Designing a minibinder against a Mesorhizobium HicB antitoxin

An aspartate in a target loop stands out at this site, with arginines of the starting binder gathered around its side chain and backbone. The target is a HicB family antitoxin of a type II toxin-antitoxin system from an unclassified Mesorhizobium, and the 84-residue minibinder meets it with its second and third helices. All structures and binding outcomes here come from computation, not experiment.

Target sequence: MMDKTAIRLVVFKDGDHYIAQALEVDIAAQGDTPEEASRRLGIALNAEARDAKAEGRNLLDLGPAPETVRVLYEDRVVSREQKMVA

Starting binder sequence: MTKYEKLFEEAEKEFKKKFKEAFKEAKSEDELVILLSEVRKQFRKIRAELKGDKDQEIKAIHLYWALYAETMANVKKKVAAEAQ

In silico complex, binder last:
Amino acid sequence: MMDKTAIRLVVFKDGDHYIAQALEVDIAAQGDTPEEASRRLGIALNAEARDAKAEGRNLLDLGPAPETVRVLYEDRVVSREQKMVA
Amino acid sequence: MTKYEKLFEEAEKEFKKKFKEAFKEAKSEDELVILLSEVRKQFRKIRAELKGDKDQEIKAIHLYWALYAETMANVKKKVAAEAQ
């Protein structure tokens, strides 16, 4: 519990693919299905969290994606999820 | 060729130079996801240099996702062939 962070995410359609984008941090992944994109985002989140810890940084210091990224997904969201990141 | 087109070409060359061997050695899609996360760190820097130019910021976003899809497709085909 103490070493985990809840990260919200949205999945949106992007052409023939899906993008899973974390809301609190500018980390994202792509897949051929919403489920694949979400799974890959979990892997990316854990990898960047591990890098941040090794570098003495808080993962959340990365900050959210810029507005340009938000505009791309705001009308194309197909799901909203949450992941716990160690 | 515009300044931004040169920037994207240079980023792509650096990506291929820096990550080429790691992508060849990747044995799973999960390893590719991790490597592509490292590439995305460079693309965050590129987007920061483009701040204030929405059209170029959008191009950088699409370039990254096109590279992502191409990388996954190429390695999926290679892994599938090796499993034969």

Every replacement is in the binder, and each trial is built on and compared with the best design so far.

Trial 1 combines Glu38Trp and Tyr68Arg. Binder Glu38 lies near the like-charged target Asp51, and Tyr68 rests on target strand residues Ala29 and Gln30. Predicted affinity falls sharply. Trp38 finds no steady partner, while Arg68 hydrogen-bonds to the backbone of target Ala28. Binder Arg40 also lets go of the target's loop aspartate, Asp26, which may contribute to the loss.

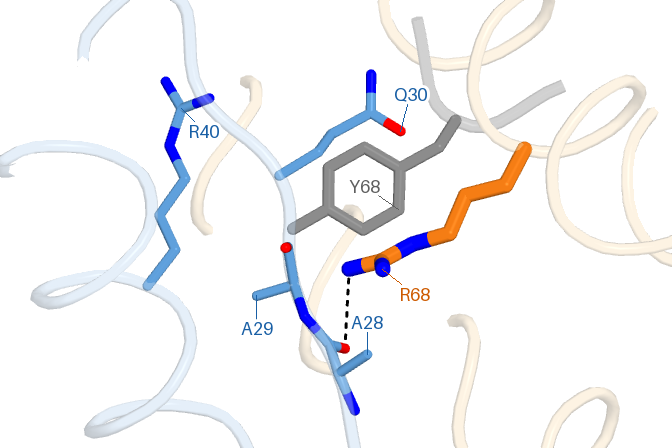
Tyr68Arg, with the old side chain gray, the new one orange, and target Ala28, Ala29, Gln30 and Arg40 blue. The close-ups each come from a single predicted structure, whose polar contacts are dashed; a bond that most other predictions lack is treated as absent in the text.

Trial 2 makes Arg44Ile in the second helix and Tyr68His in the third. Binder Arg44 touches target Asp26 and Leu62 and forms a salt bridge with Glu48, while Tyr68 lies against the strand. Predicted affinity rises, and both replacements are kept. Ile44 sits against target Asp26, His68 hydrogen-bonds to target Gln30, and binder Lys41 shifts its salt bridge from target Asp51 to Glu48. Either the new hydrogen bond or less crowding of positive charges could be responsible.

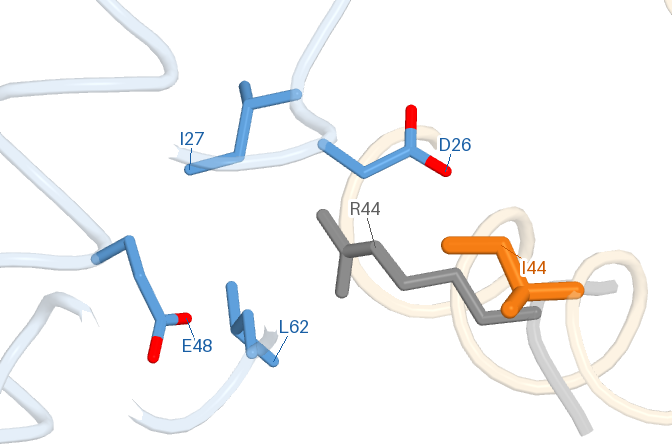
Arg44Ile beside target Asp26, Ile27, Glu48 and Leu62.

Trial 3 pairs Lys41Asn with Met72Asp. Binder Lys41 contacts target Glu48 and Leu62, and Met72 leans on the target's Arg40. The pair is predicted to impair binding severely. No reliable bound arrangement emerges, so the cost of losing a salt bridge and nonpolar contact is only a guess.

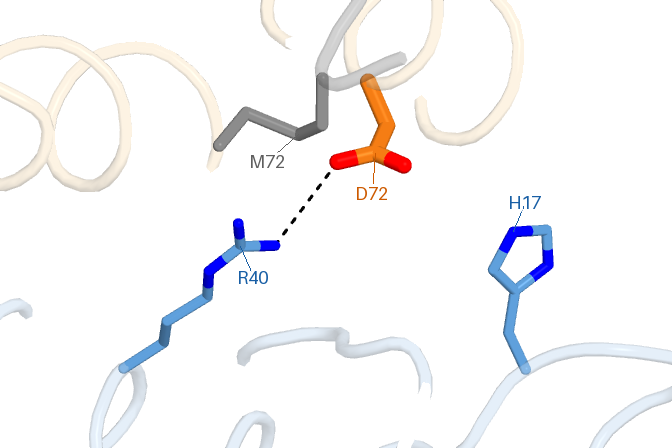
Met72Asp near target His17 and Arg40.

Trial 4 makes Ile34Thr alone, where the binder's isoleucine nestles against Ile43 and Ala47 of a target helix. Predicted affinity decreases greatly. Thr34 reaches only Ala47, suggesting that this hydrophobic patch needs a larger nonpolar side chain.

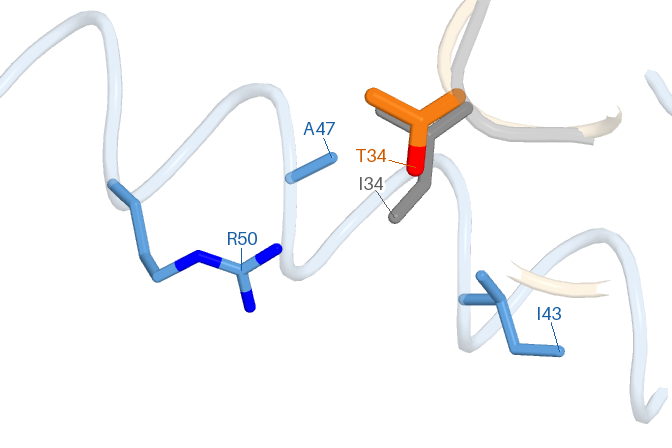
Ile34Thr facing target Ile43, Ala47 and Arg50.

Trial 5 introduces Lys41Ala and Glu57Arg. Binder Lys41 pairs with target Glu48, and Glu57 hydrogen-bonds to target Thr68. These replacements are expected to reduce affinity substantially. The binder cannot be placed with confidence, leaving no new contacts to interpret, though both replacements remove an existing polar partner.

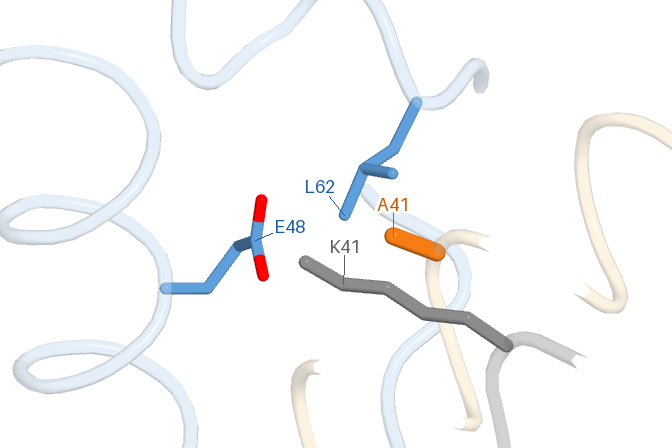
Lys41Ala with target Glu48 and Leu62.

Trial 6 combines Ile34Ala and Arg40Met. Binder Ile34 covers the hydrophobic patch, while binder Arg40 holds target Asp26 through a salt bridge and a hydrogen bond to its backbone. Predicted affinity falls steeply. The modelled complex is too uncertain to read, but alanine offers little packing surface and methionine cannot reproduce arginine's polar bonds.

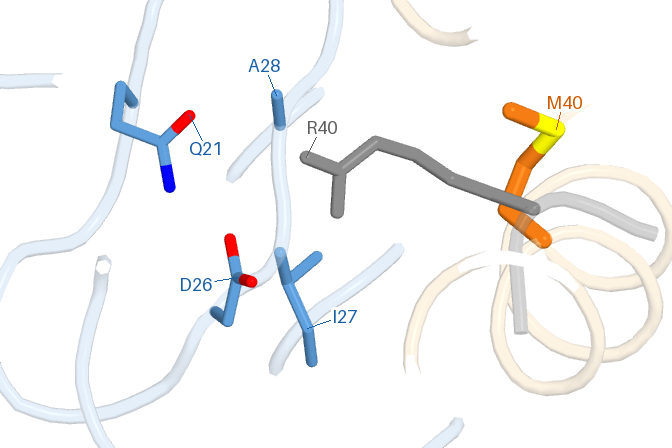
Arg40Met near target Gln21, Asp26, Ile27 and Ala28.

Trial 7 makes Asp30Asn and Ile34Lys. Both original binder residues touch target Ile43, and Asp30 also pairs with target Arg39. Predicted affinity decreases markedly. Asn30 keeps the Ile43 contact without the salt bridge, and Lys34 leaves the patch for target Asp51. That new charge pair apparently cannot make up for what is lost.

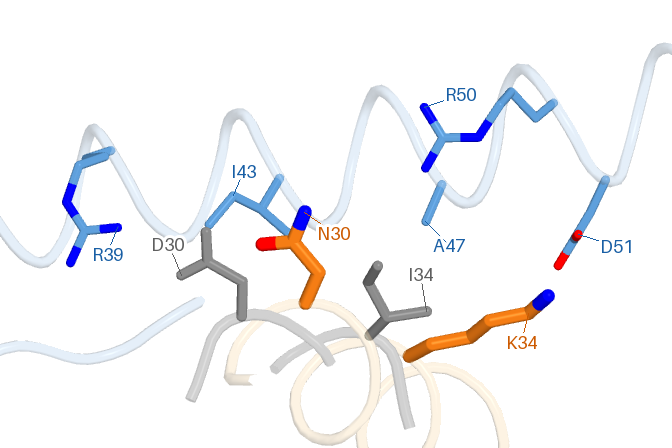
Ile34Lys and Asp30Asn opposite target Arg39, Ile43, Ala47 and Asp51.

Trial 8 tries Arg40Tyr with the reversal Ile44Arg, at binder positions that both contact target Asp26. Predicted affinity falls. Tyr40 hydrogen-bonds to Asp26 and spreads over target Ile27 and Ala28, but the bond to the Asp26 backbone now comes from Arg44. Giving up arginine's grip at position 40 may matter, as may the return of the larger, charged residue at 44.

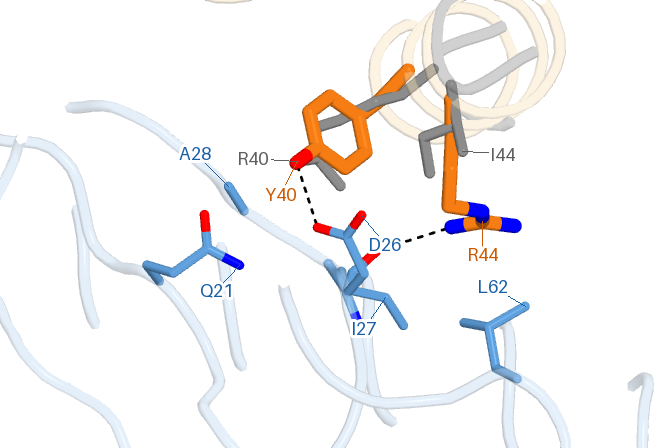
Arg40Tyr and Ile44Arg around target Asp26, Ile27, Ala28 and Leu62.

Trial 9 joins Arg40Gln to Ile61Leu. Binder Arg40 grips target Asp26, and Ile61 touches target Leu72. The combination is predicted to impair binding. Gln40 moves to target Ile27 and the Ala28 backbone, and Leu61 switches to target Val69. These contacts seem poorer substitutes, though neither replacement can be blamed alone.

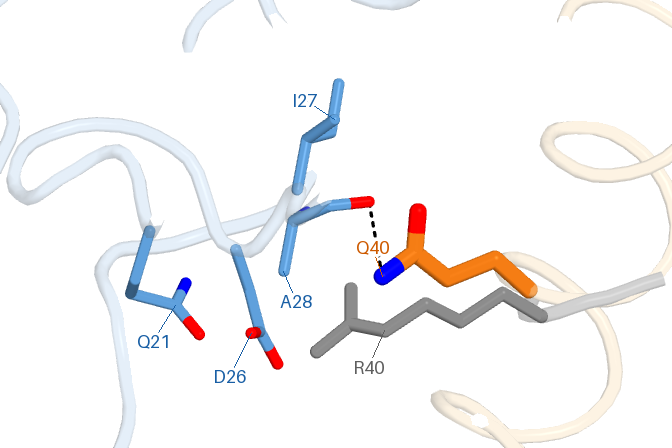
Arg40Gln alongside target Gln21, Asp26, Ile27 and Ala28.

Trial 10 makes Arg47Met alone. This second-helix arginine forms a salt bridge with target Asp26 and rests on target Pro66. Predicted affinity increases, and Met47 joins the best design so far. The methionine makes no steady target contact in this model, so the contacts do not explain the gain. Less repulsion among the binder's own positive charges is one possibility.

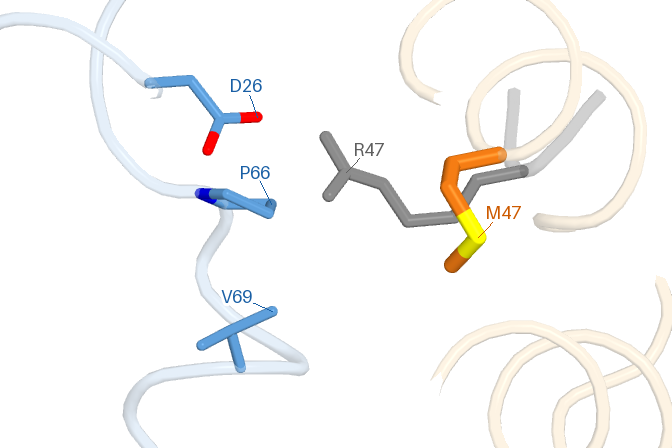
Arg47Met near target Asp26, Pro66 and Val69.

Trial 11 tests Asp30Ser, at the binder aspartate that meets target Arg39 and Ile43. The replacement is expected to reduce affinity. Ser30 still touches Ile43 but forms no salt bridge. Although binder Glu29 picks up Arg39, the pairing appears more useful from position 30.

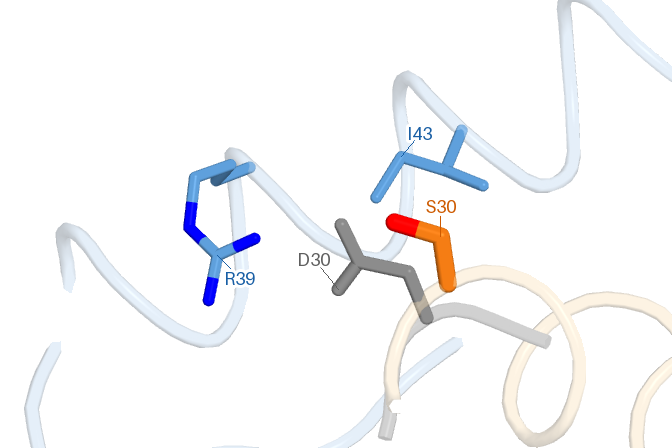
Asp30Ser beside target Arg39 and Ile43.

Trial 12 combines Glu29Leu and Ala69Arg. Binder Glu29 pairs with target Arg40 near the like-charged target Glu36, and Ala69 has a backbone hydrogen bond with target Gln30. Predicted affinity falls sharply. Leu29 lies against target Arg40 and Arg69 pairs with target Asp14, but binder positions 65 and 69 lose their backbone bonds with Gln30. A disturbed fit along the strand or the missing Glu29 salt bridge could account for this.

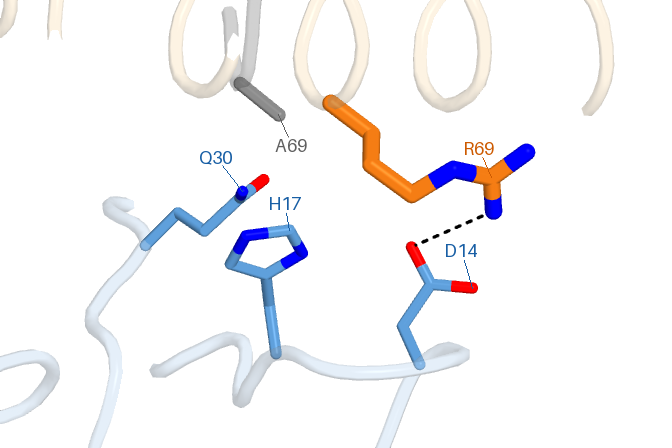
Ala69Arg among target Asp14, His17 and Gln30.

Trial 13 makes Asp30Glu and His68Tyr. Binder Asp30 pairs with target Arg39, and His68 hydrogen-bonds to target Gln30. Together they are predicted to impair binding greatly. Tyr68 rests on the strand without that hydrogen bond, Glu30 misses Arg39, and binder Ile34 slips off target Ile43. Glutamate may be too long here despite its matching charge.

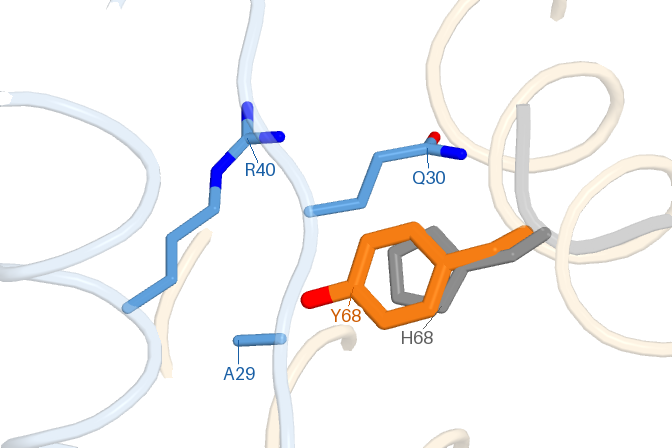
His68Tyr with target Ala29, Gln30 and Arg40.

Trial 14 couples Asp30Glu with Lys41Tyr, replacing the binder's salt-bridge partners for target Arg39 and Glu48. Predicted affinity decreases steeply. No dependable complex is obtained, so disruption of those pairs is a plausible but unconfirmed cause.

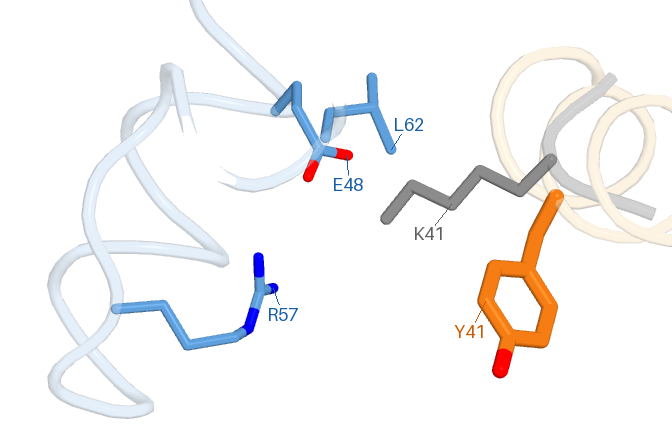
Lys41Tyr near target Glu48, Arg57 and Leu62.

Trial 15 brings together Arg40His and His68Tyr. Binder Arg40 engages the side chain and backbone of target Asp26, and His68 bonds to target Gln30. The pair is expected to enhance affinity, and both replacements are carried forward. His40 gives up the salt bridge yet keeps the packing and backbone hydrogen bond at Asp26, while Tyr68 lies against Gln30. This suggests that the backbone bond matters more than charge, although neither replacement is tested alone. It also points to Asp30Glu as the likelier problem in trial 13.

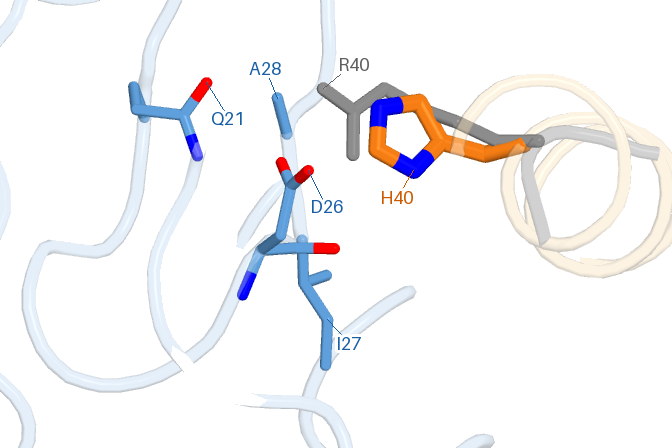
Arg40His beside target Gln21, Asp26, Ile27 and Ala28.

Trial 16 makes Val33Trp and His40Tyr. Binder Val33 sits against target Arg40 and Ile43, and His40 bonds to the target's Asp26 backbone. Predicted affinity falls a long way. Trp33 touches only target Arg40, Tyr40 trades Asp26 for target Ile27, and binder Glu29 loses its salt bridge. The larger rings may shift the second helix out of place.

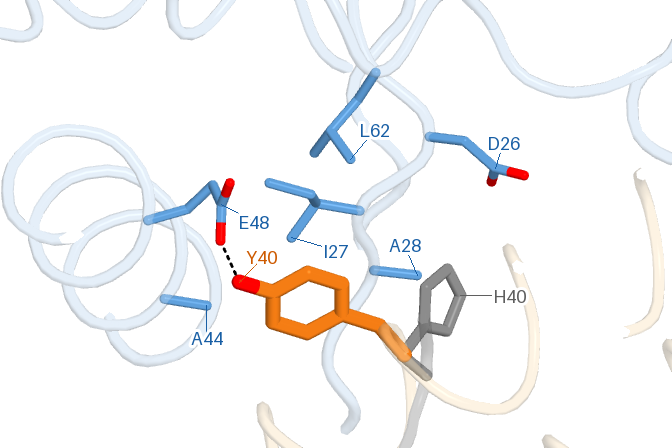
His40Tyr with target Asp26, Ile27, Ala28 and Glu48.

The overall best is the design from trial 15, with predicted binding far better than at the start. It carries Arg40His, Arg44Ile and Arg47Met, and position 68 is back to tyrosine.

Final binder sequence: MTKYEKLFEEAEKEFKKKFKEAFKEAKSEDELVILLSEVHKQFIKIMAELKGDKDQEIKAIHLYWALYAETMANVKKKVAAEAQ

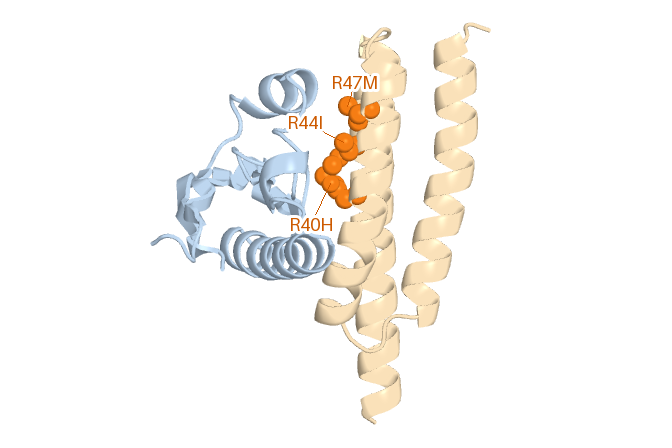
The whole final complex, with the target pale blue, the binder pale orange, and side chains that differ from the start as orange spheres.

Along the target's helix, the predictions favor a binder with aspartate at 30 for target Arg39 and a sizeable nonpolar residue, isoleucine, at 34 for target Ile43 and Ala47. Single replacements support both choices, as well as methionine over arginine at 47. Evidence from combined replacements favors compact valine at 33, lysine at 41 for target Glu48, isoleucine at 44, and a residue at 40, such as histidine, that donates a hydrogen bond to the target's Asp26 backbone.

On the binder's third helix, the favored designs keep tyrosine or histidine at 68 and small alanine at 69 against target Gln30, beside Trp65, which is never replaced. They also retain Glu57, Ile61 and Met72, whose separate contributions are unknown. The predictions argue against polar or small residues at 34, changing the length or charge of Asp30, and surrounding target Asp26 with arginines simply because it is acidic. They also disfavor gaining a salt bridge at the expense of existing packing or backbone hydrogen bonds.